Side-chain replacements in a minibinder against a Coriobacteriales acylphosphatase

The site on this acylphosphatase from Coriobacteriales mixes loop backbone and charged groups with aromatic and aliphatic side chains. A binder must cover the nonpolar surface while compensating any polar group that it strips of water. The starting design is a 65-residue minibinder that meets the site with two helices. All structures and binding outcomes here are computed, and none is measured.

Target sequence: MAAGAMDVDEVIARWDIDEPVRLALTFCGTVQGVGFRWTTQALARAAGVGGWVRNEDDGTVSSELQGTGHAVCRVLAGLRDQFADARSSYEFLRRMGLGFSVASCERMPLSGASSHPDLEVRA

Starting binder sequence: LEELKRALEEAMFEIFRLYLREIRRADDEGDTEAILALPEAFKRIKRAAERALRAIDEEIRRRRQ

Structure prediction before any mutation:
């Protein structure tokens, strides 16, 4: 059982594997109102990853991603690239960056009923 | 040069506010074209601003020596 926030690169290092996985993830940080759910959907479509993504009342975003470990991690890397700007020596520019962490990541049994080819964005 | 630096910072905050407003709208409406395009445009603007700020700070430092 995973606890505490993780850098997304730690999750990638663990799960970038040549096997099917279904990961349940919670993202924290500046993740609501910034296009995070829709970006996840676009990345998942490009990688052939199924599942769903949803805003939560506590300000987090929850998601289940199913595909090969490589494909799921391409989605995660894309989110990192989109929502983590290059560092700057100027503080005010750093504050204009959006950042996130992974509050939890848990492997789930694969879902045989992945009937939706696109990742579902839930309200 | 300090005034020029301040003006650039003020312009960047104005651009950031507009960016946040539009990305919020796009998120609420599911406007995926905007969601994919706007962050890249803003990243380019930030990079250009950083280059300008570095040049300004270097010249300020030079004049003080």
């Amino acid at each position: 059982m995973a606890a505490g926030a993780m850098d997304v690169d730690e999750v990638i290092a663990r799960w970038d594997i040549d096997e099917p996985v279904r990961l349940a993830l919670t993202f924290c940080g500046t993740v609501q109102g910034v296009g995070f759910r829709w970006t996840t959907q676009a990345l998942a479509r490009a990688a052939g990853v199924g599942g769903w993504v949803r805003n939560e009342d506590d300000g987090t975003v929850s998601s289940e991603l199913q595909g090969t470990g490589h494909a799921v991690c391409r989605v995660l890397a894309g989110l990192r690239d989109q929502f983590a700007d290059a560092r700057s020596s100027y503080e005010f520019l750093r504050r204009m960056g959006l950042g996130f962490s992974v509050a939890s990541c848990e492997r789930m049994p694969l879902s045989g009923a992945s009937s939706h080819p696109d990742l579902e964005v839930r309200a | 040069l300090e005034e020029l630096k301040r003006a650039l910072e003020e312009a960047m905050f104005e651009i950031f506010r507009l960016y946040l407003r539009e990305i919020r709208r796009a998120d609420d409406e599911g406007d995926t074209e905007a969601i994919l395009a706007l962050p890249e445009a803003f990243k380019r603007i930030k990079r250009a601003a950083e280059r300008a700020l570095r040049a300004i700070d270097e010249e300020i430092r030079r004049r003080r020596q």

Each candidate makes replacements in the baseline, the best binder so far, and is compared with it.

Candidate 1 carries E9R and D27P, and its predicted affinity is greatly reduced. In the baseline, binder E9 lies against target F92, while binder D27 forms a salt bridge with target R37 and hydrogen bonds with target W38 and the G35 backbone. The variant has no reliable pose, plausibly because proline lacks the carboxylate and disturbs helices. Neither replacement is kept.

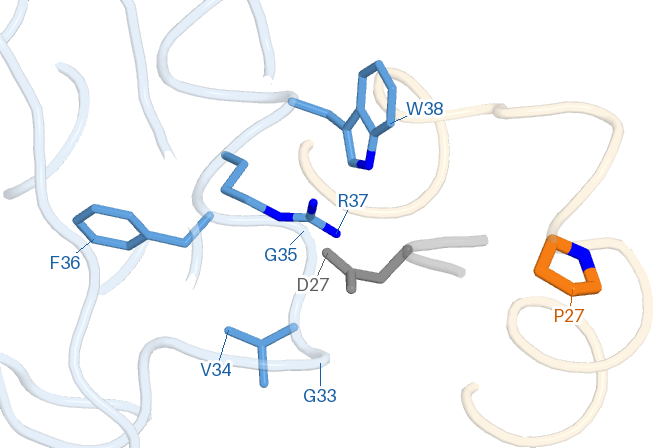
D27P overlaid on the baseline pose near target G35, R37 and W38, with the old side chain gray, the new one orange and target residues blue. Throughout, dashed lines are the polar contacts of just the one model drawn; the text counts only contacts that most of the models share.

Candidate 2, with F42Y and K43N, is predicted to weaken binding and is dropped. Binder Y42 trades packing against target M96 for a hydrogen bond to its backbone. Binder N43, probably too short, loses the lysine's bonds to the backbone of target D81 and Q82.

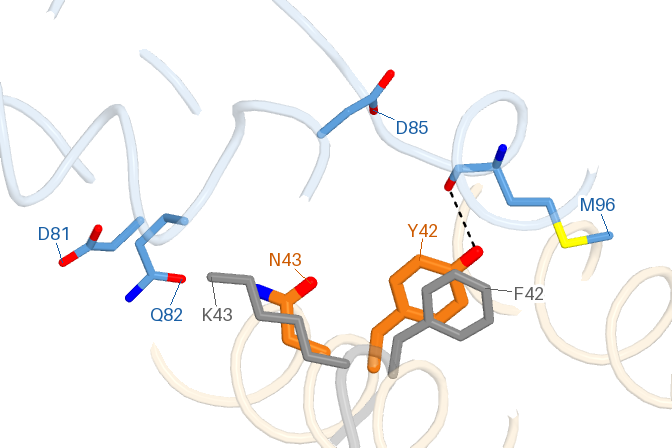
K43N and F42Y with target D81, Q82 and M96.

With L36Y and L53F, candidate 3 is expected to bind about as tightly as the baseline, which stays. Binder Y36 gains a hydrogen bond to the target W38 backbone, and binder F53 covers target Y90 and F92 as leucine does. Lost contacts with target Q82 may offset the gain.

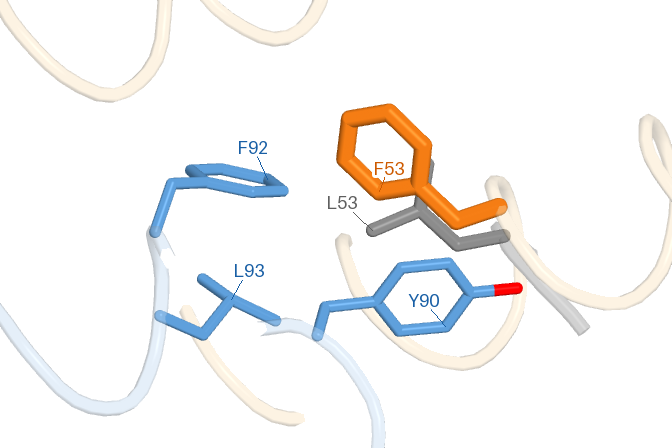
L53F with target Y90, F92 and L93.

When E9K and E50D are made in candidate 4, computed binding goes up. Binder K9 still rests on target F92, and binder D50 keeps the hydrogen bond to target S88 while shedding the glutamate's packing. Binder M12 and A49 now reach target L93, perhaps because the shorter acid allows a closer approach. This pair enters the baseline.

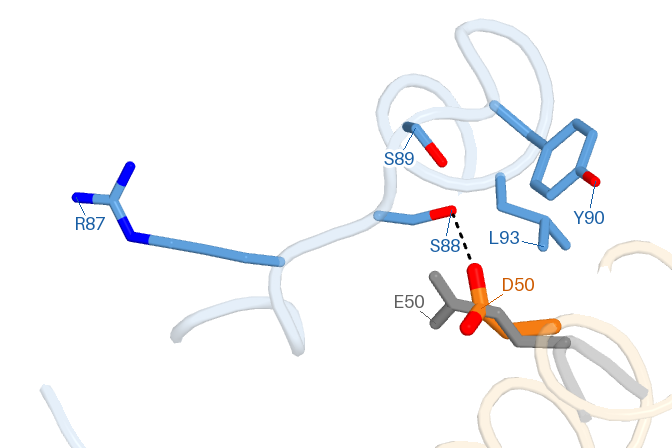
E50D with target S88, Y90 and L93.

Predicted affinity after D27N and P39I, candidate 5, is reduced. Binder I39 extends the proline's contact with target Q82 to F83 and L98, but binder N27 retains only packing against target G33. Since asparagine resembles aspartate in size, the missing charge is a likely cause. The baseline stands.

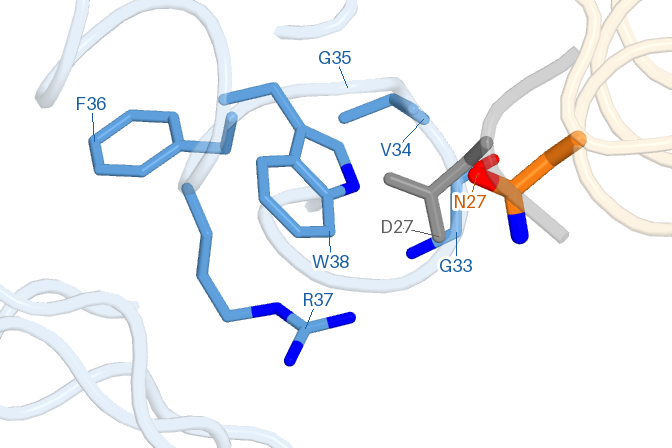
D27N with target G33, G35 and R37.

Candidate 6, with R24N and D27P, weakens modelled binding severely and is discarded. Both original residues lie against target G33, and the variant cannot be placed with confidence. Proline may again disrupt the hold on this loop.

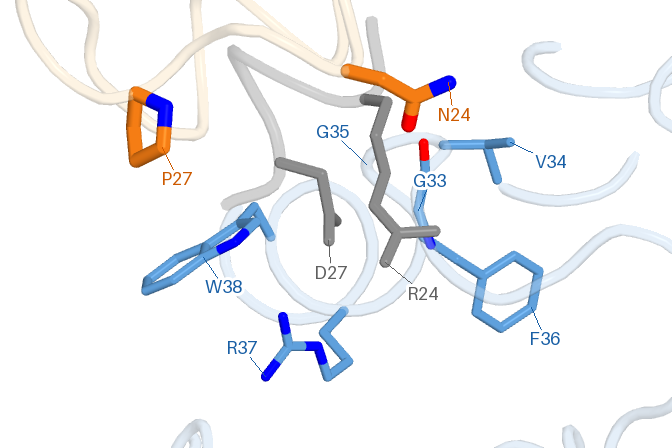
D27P and R24N overlaid on the baseline pose near target G33 through W38.

With D27Y and D50M, candidate 7 is expected to bind far less tightly and is not retained. It removes the carboxylates that engage target R37 and S88. No dependable pose emerges to show which loss matters more.

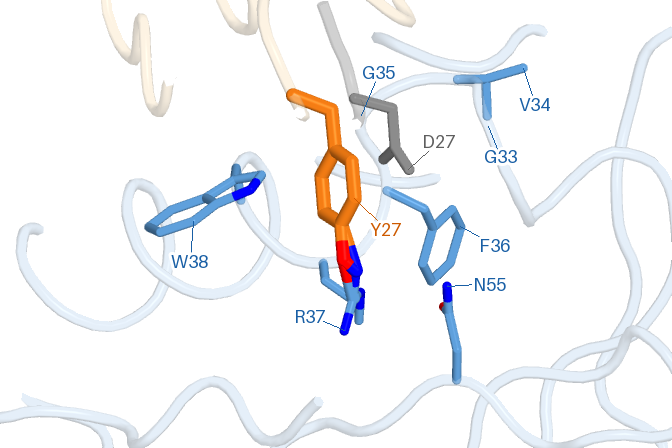
D27Y with target G35, R37, W38 and N55.

When F16L and D27L are made in candidate 8, predicted binding drops sharply, so the baseline stays. Binder F16 originally contacts target M96, but the new arrangement is uncertain. Leucine at position 27 approximates aspartate's shape without its polar bonding, which suggests that shape is insufficient.

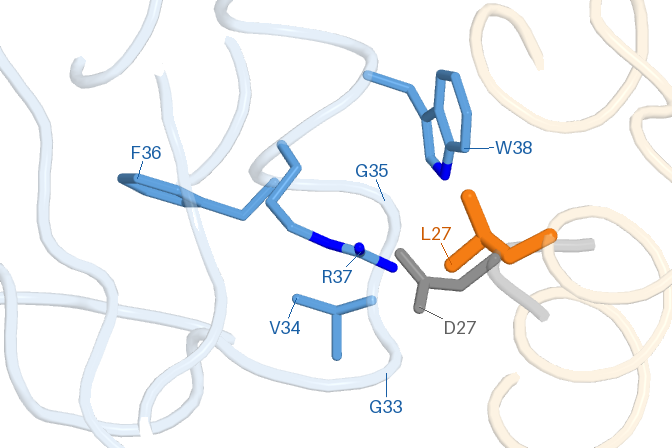
D27L overlaid on the baseline pose near target G35, R37 and W38.

Computed affinity after D27N and I35F, candidate 9, is greatly reduced, and the pair is dropped. Baseline I35 fits against target G35 and W38, beside binder D27. Candidate 5 keeps a credible pose with D27N and this variant does not, so the phenyl ring may add crowding.

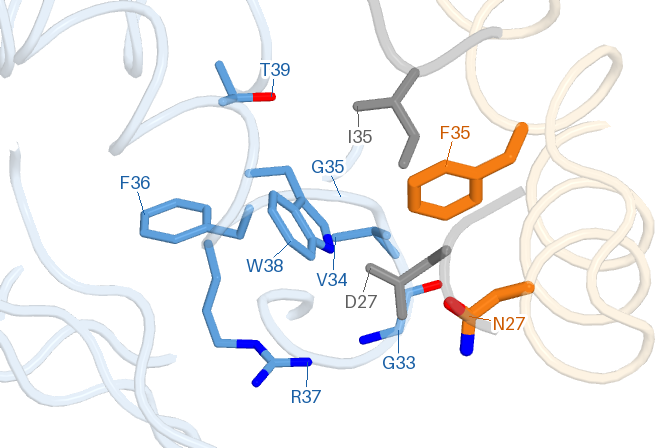
D27N and I35F with target G35, R37 and W38.

Candidate 10, with D27Y and E40N, is predicted to weaken binding greatly and is set aside. Its pose is unresolved. Because binder E40 only grazes target Q82, replacing the aspartate that pairs with target R37 seems the likelier cause.

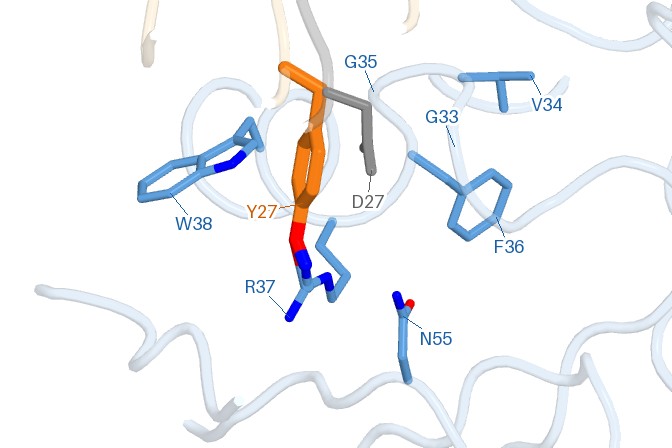
D27Y with target G33 through W38 and N55.

With F16V and P39Q, candidate 11 is expected to bind more tightly. Binder V16 still touches target M96, and binder Q39 keeps the contact with target Q82 while adding a hydrogen bond to target T39. That bond, or removing a helical proline, may outweigh contacts lost elsewhere with target D81, M96 and L98. Both replacements are carried forward.

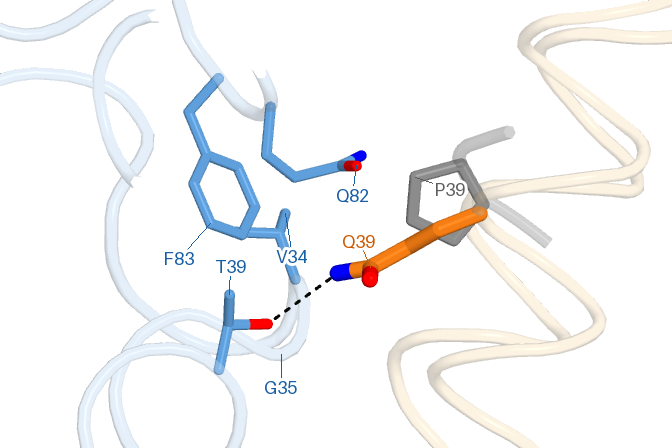
P39Q with target V34, T39 and Q82.

When D27M and D50G are made in candidate 12, modelled binding falls steeply, and neither is kept. No trustworthy pose remains. Methionine cannot form the salt bridge to target R37, and glycine has no side chain to bond with target S88, so both may contribute.

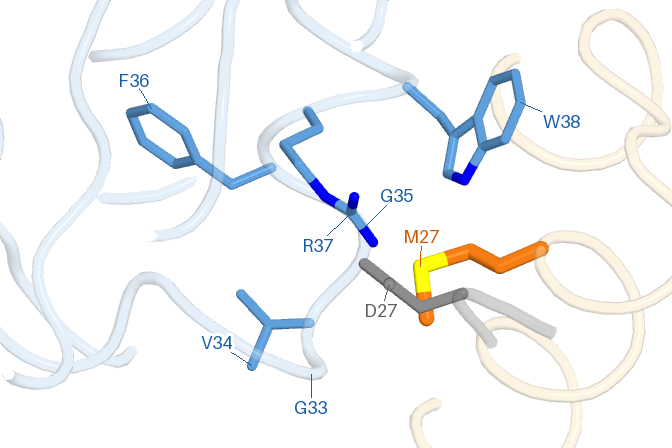
D27M with target G35, R37 and W38.

Predicted affinity after I23E and A49S, candidate 13, is greatly reduced. Binder E23 still meets target V34, probably at the cost of putting a charge against nonpolar surface. Binder S49 loses the alanine's contact with target L93, and binder M12 and F13 part from target M96. The baseline is retained.

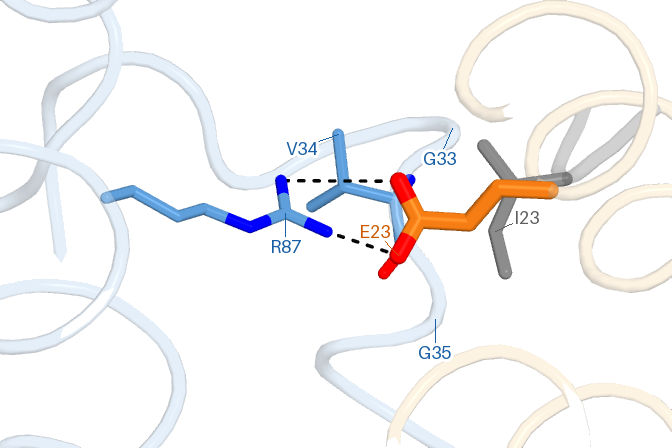
I23E with target G33, V34 and G35.

Candidate 14, with D27S and I35W, weakens computed binding severely and is discarded. Its placement is uncertain, but serine cannot pair by charge with target R37, and tryptophan may be too large for the isoleucine's space against target G35 and W38.

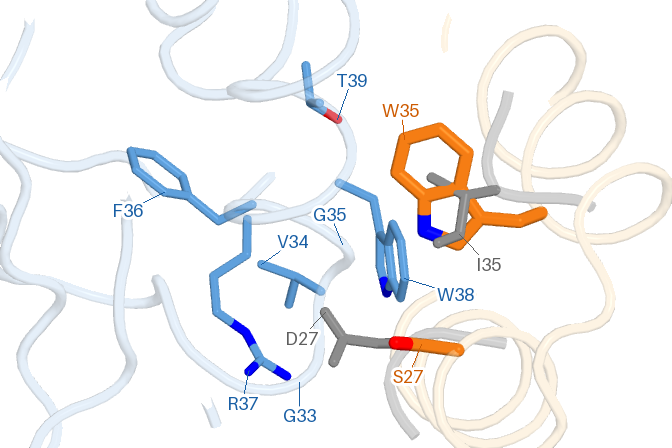
D27S and I35W with target G35, R37 and W38.

With A26L and K46R, candidate 15 is expected to bind more tightly. Baseline K46 by now only brushes the target, whereas binder R46 forms a salt bridge with target D85, bonds to the backbone of target D85 and L93, and lies against target M96. Binder R47 also pairs with target D85. Binder position 26 makes no steady contact before or after, so the arginine is the likelier contributor, though it is not tested alone. Both replacements join the baseline.

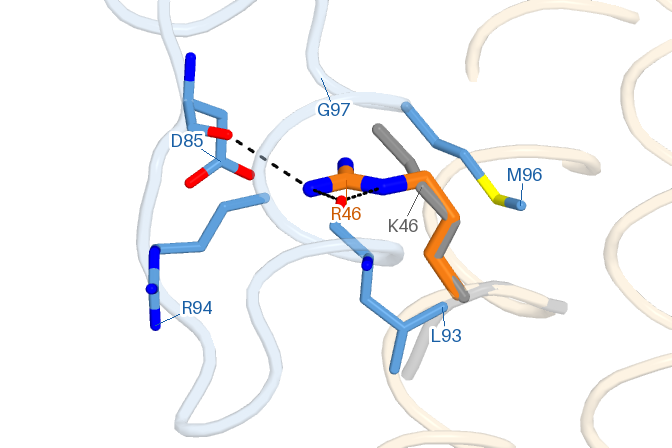
K46R with target D85, L93 and M96.

When R46E and R54W are made in candidate 16, predicted binding goes down, and the baseline holds. Binder E46 touches target L93 but loses the arginine's polar bonds and may repel target D85. Binder W54 scarcely reaches target Y90, which the original arginine lies against.

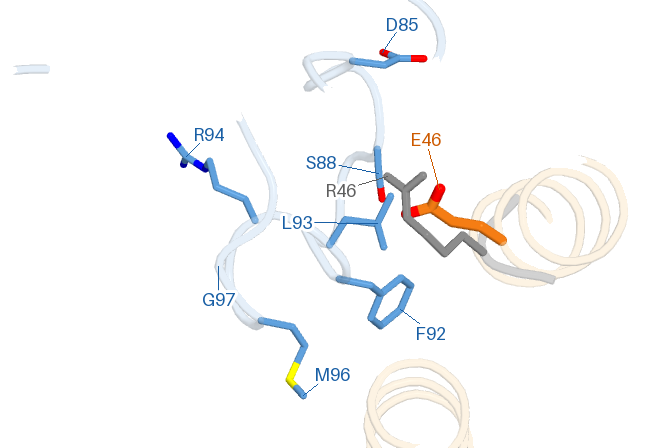
R46E with target D85, L93 and M96.

Modelled affinity after R47F and R54A, candidate 17, is reduced. The salt bridges from binder positions 46 and 47 to target D85 disappear, suggesting that R47 helps support its neighbor. Binder A54 keeps its backbone hydrogen bond to target Y90 but loses the packing. Neither replacement is adopted.

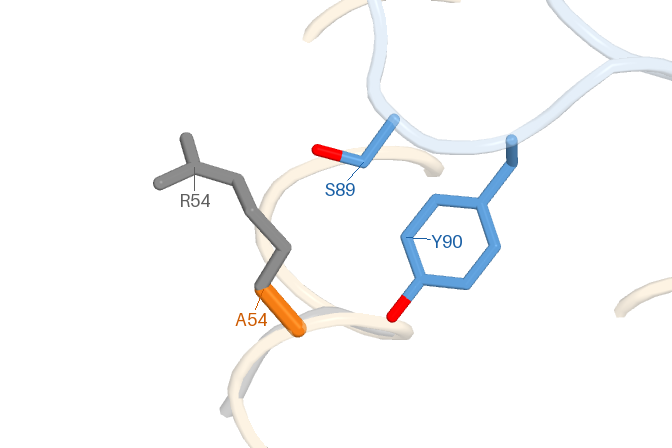
R54A with target S89 and Y90.

Candidate 18, with Q39R and R47A, is predicted to weaken binding greatly and is dropped. Baseline Q39 bonds to target T39 and the V34 backbone, whereas binder R39 turns to target Q82 and F83. Binder A47 loses the salt bridge to target D85, and binder R46 loses its bond to that residue's backbone. Disturbing both polar regions may explain the size of the loss.

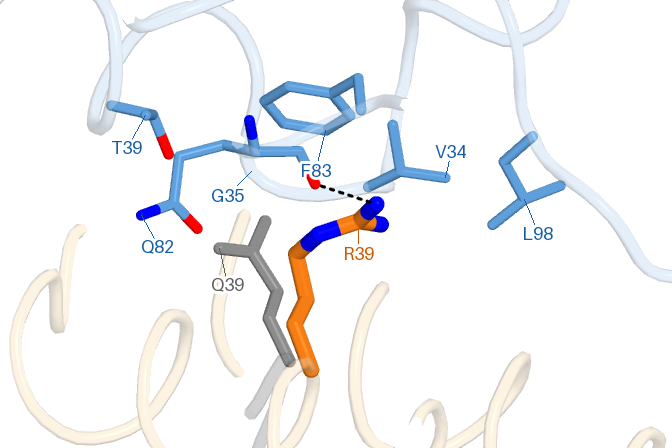
Q39R with target V34, T39, Q82 and F83.

The best design is candidate 15, which carries E9K, F16V, A26L, P39Q, K46R and E50D. Its interface is modelled with confidence, and it is predicted to bind far better than the starting design.

Final binder sequence: LEELKRALKEAMFEIVRLYLREIRRLDDEGDTEAILALQEAFKRIRRAADRALRAIDEEIRRRRQ

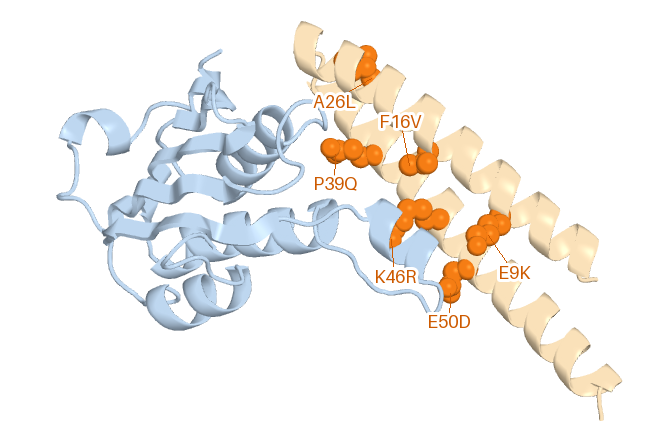
The final complex, with the target pale blue, the binder pale orange and side chains that differ from the start as orange spheres.

Because replacements come in pairs, preferences at single positions remain inferences. The predictions most consistently favor aspartate at binder position 27, facing target R37 and the G35 backbone. They also favor glutamine at binder position 39 for target T39, arginines at 46 and 47 for target D85, and a short acid at 50 for target S88. Nonpolar binder residues M12, F13, V16, F42, A49 and L53 cover the patch formed by target F92, L93 and M96, while binder R54 and D57 engage target Y90. Binder I23 and I35 supply aliphatic packing against target V34 and W38, respectively.

The predictions disfavor every tested substitute for binder D27, along with aromatic bulk at position 35, acids at 23 or 46, and removal of the long basic side chains at 43, 47 and 54. They favor adding polar bonds while the existing salt bridges and most of the nonpolar cover stay in place.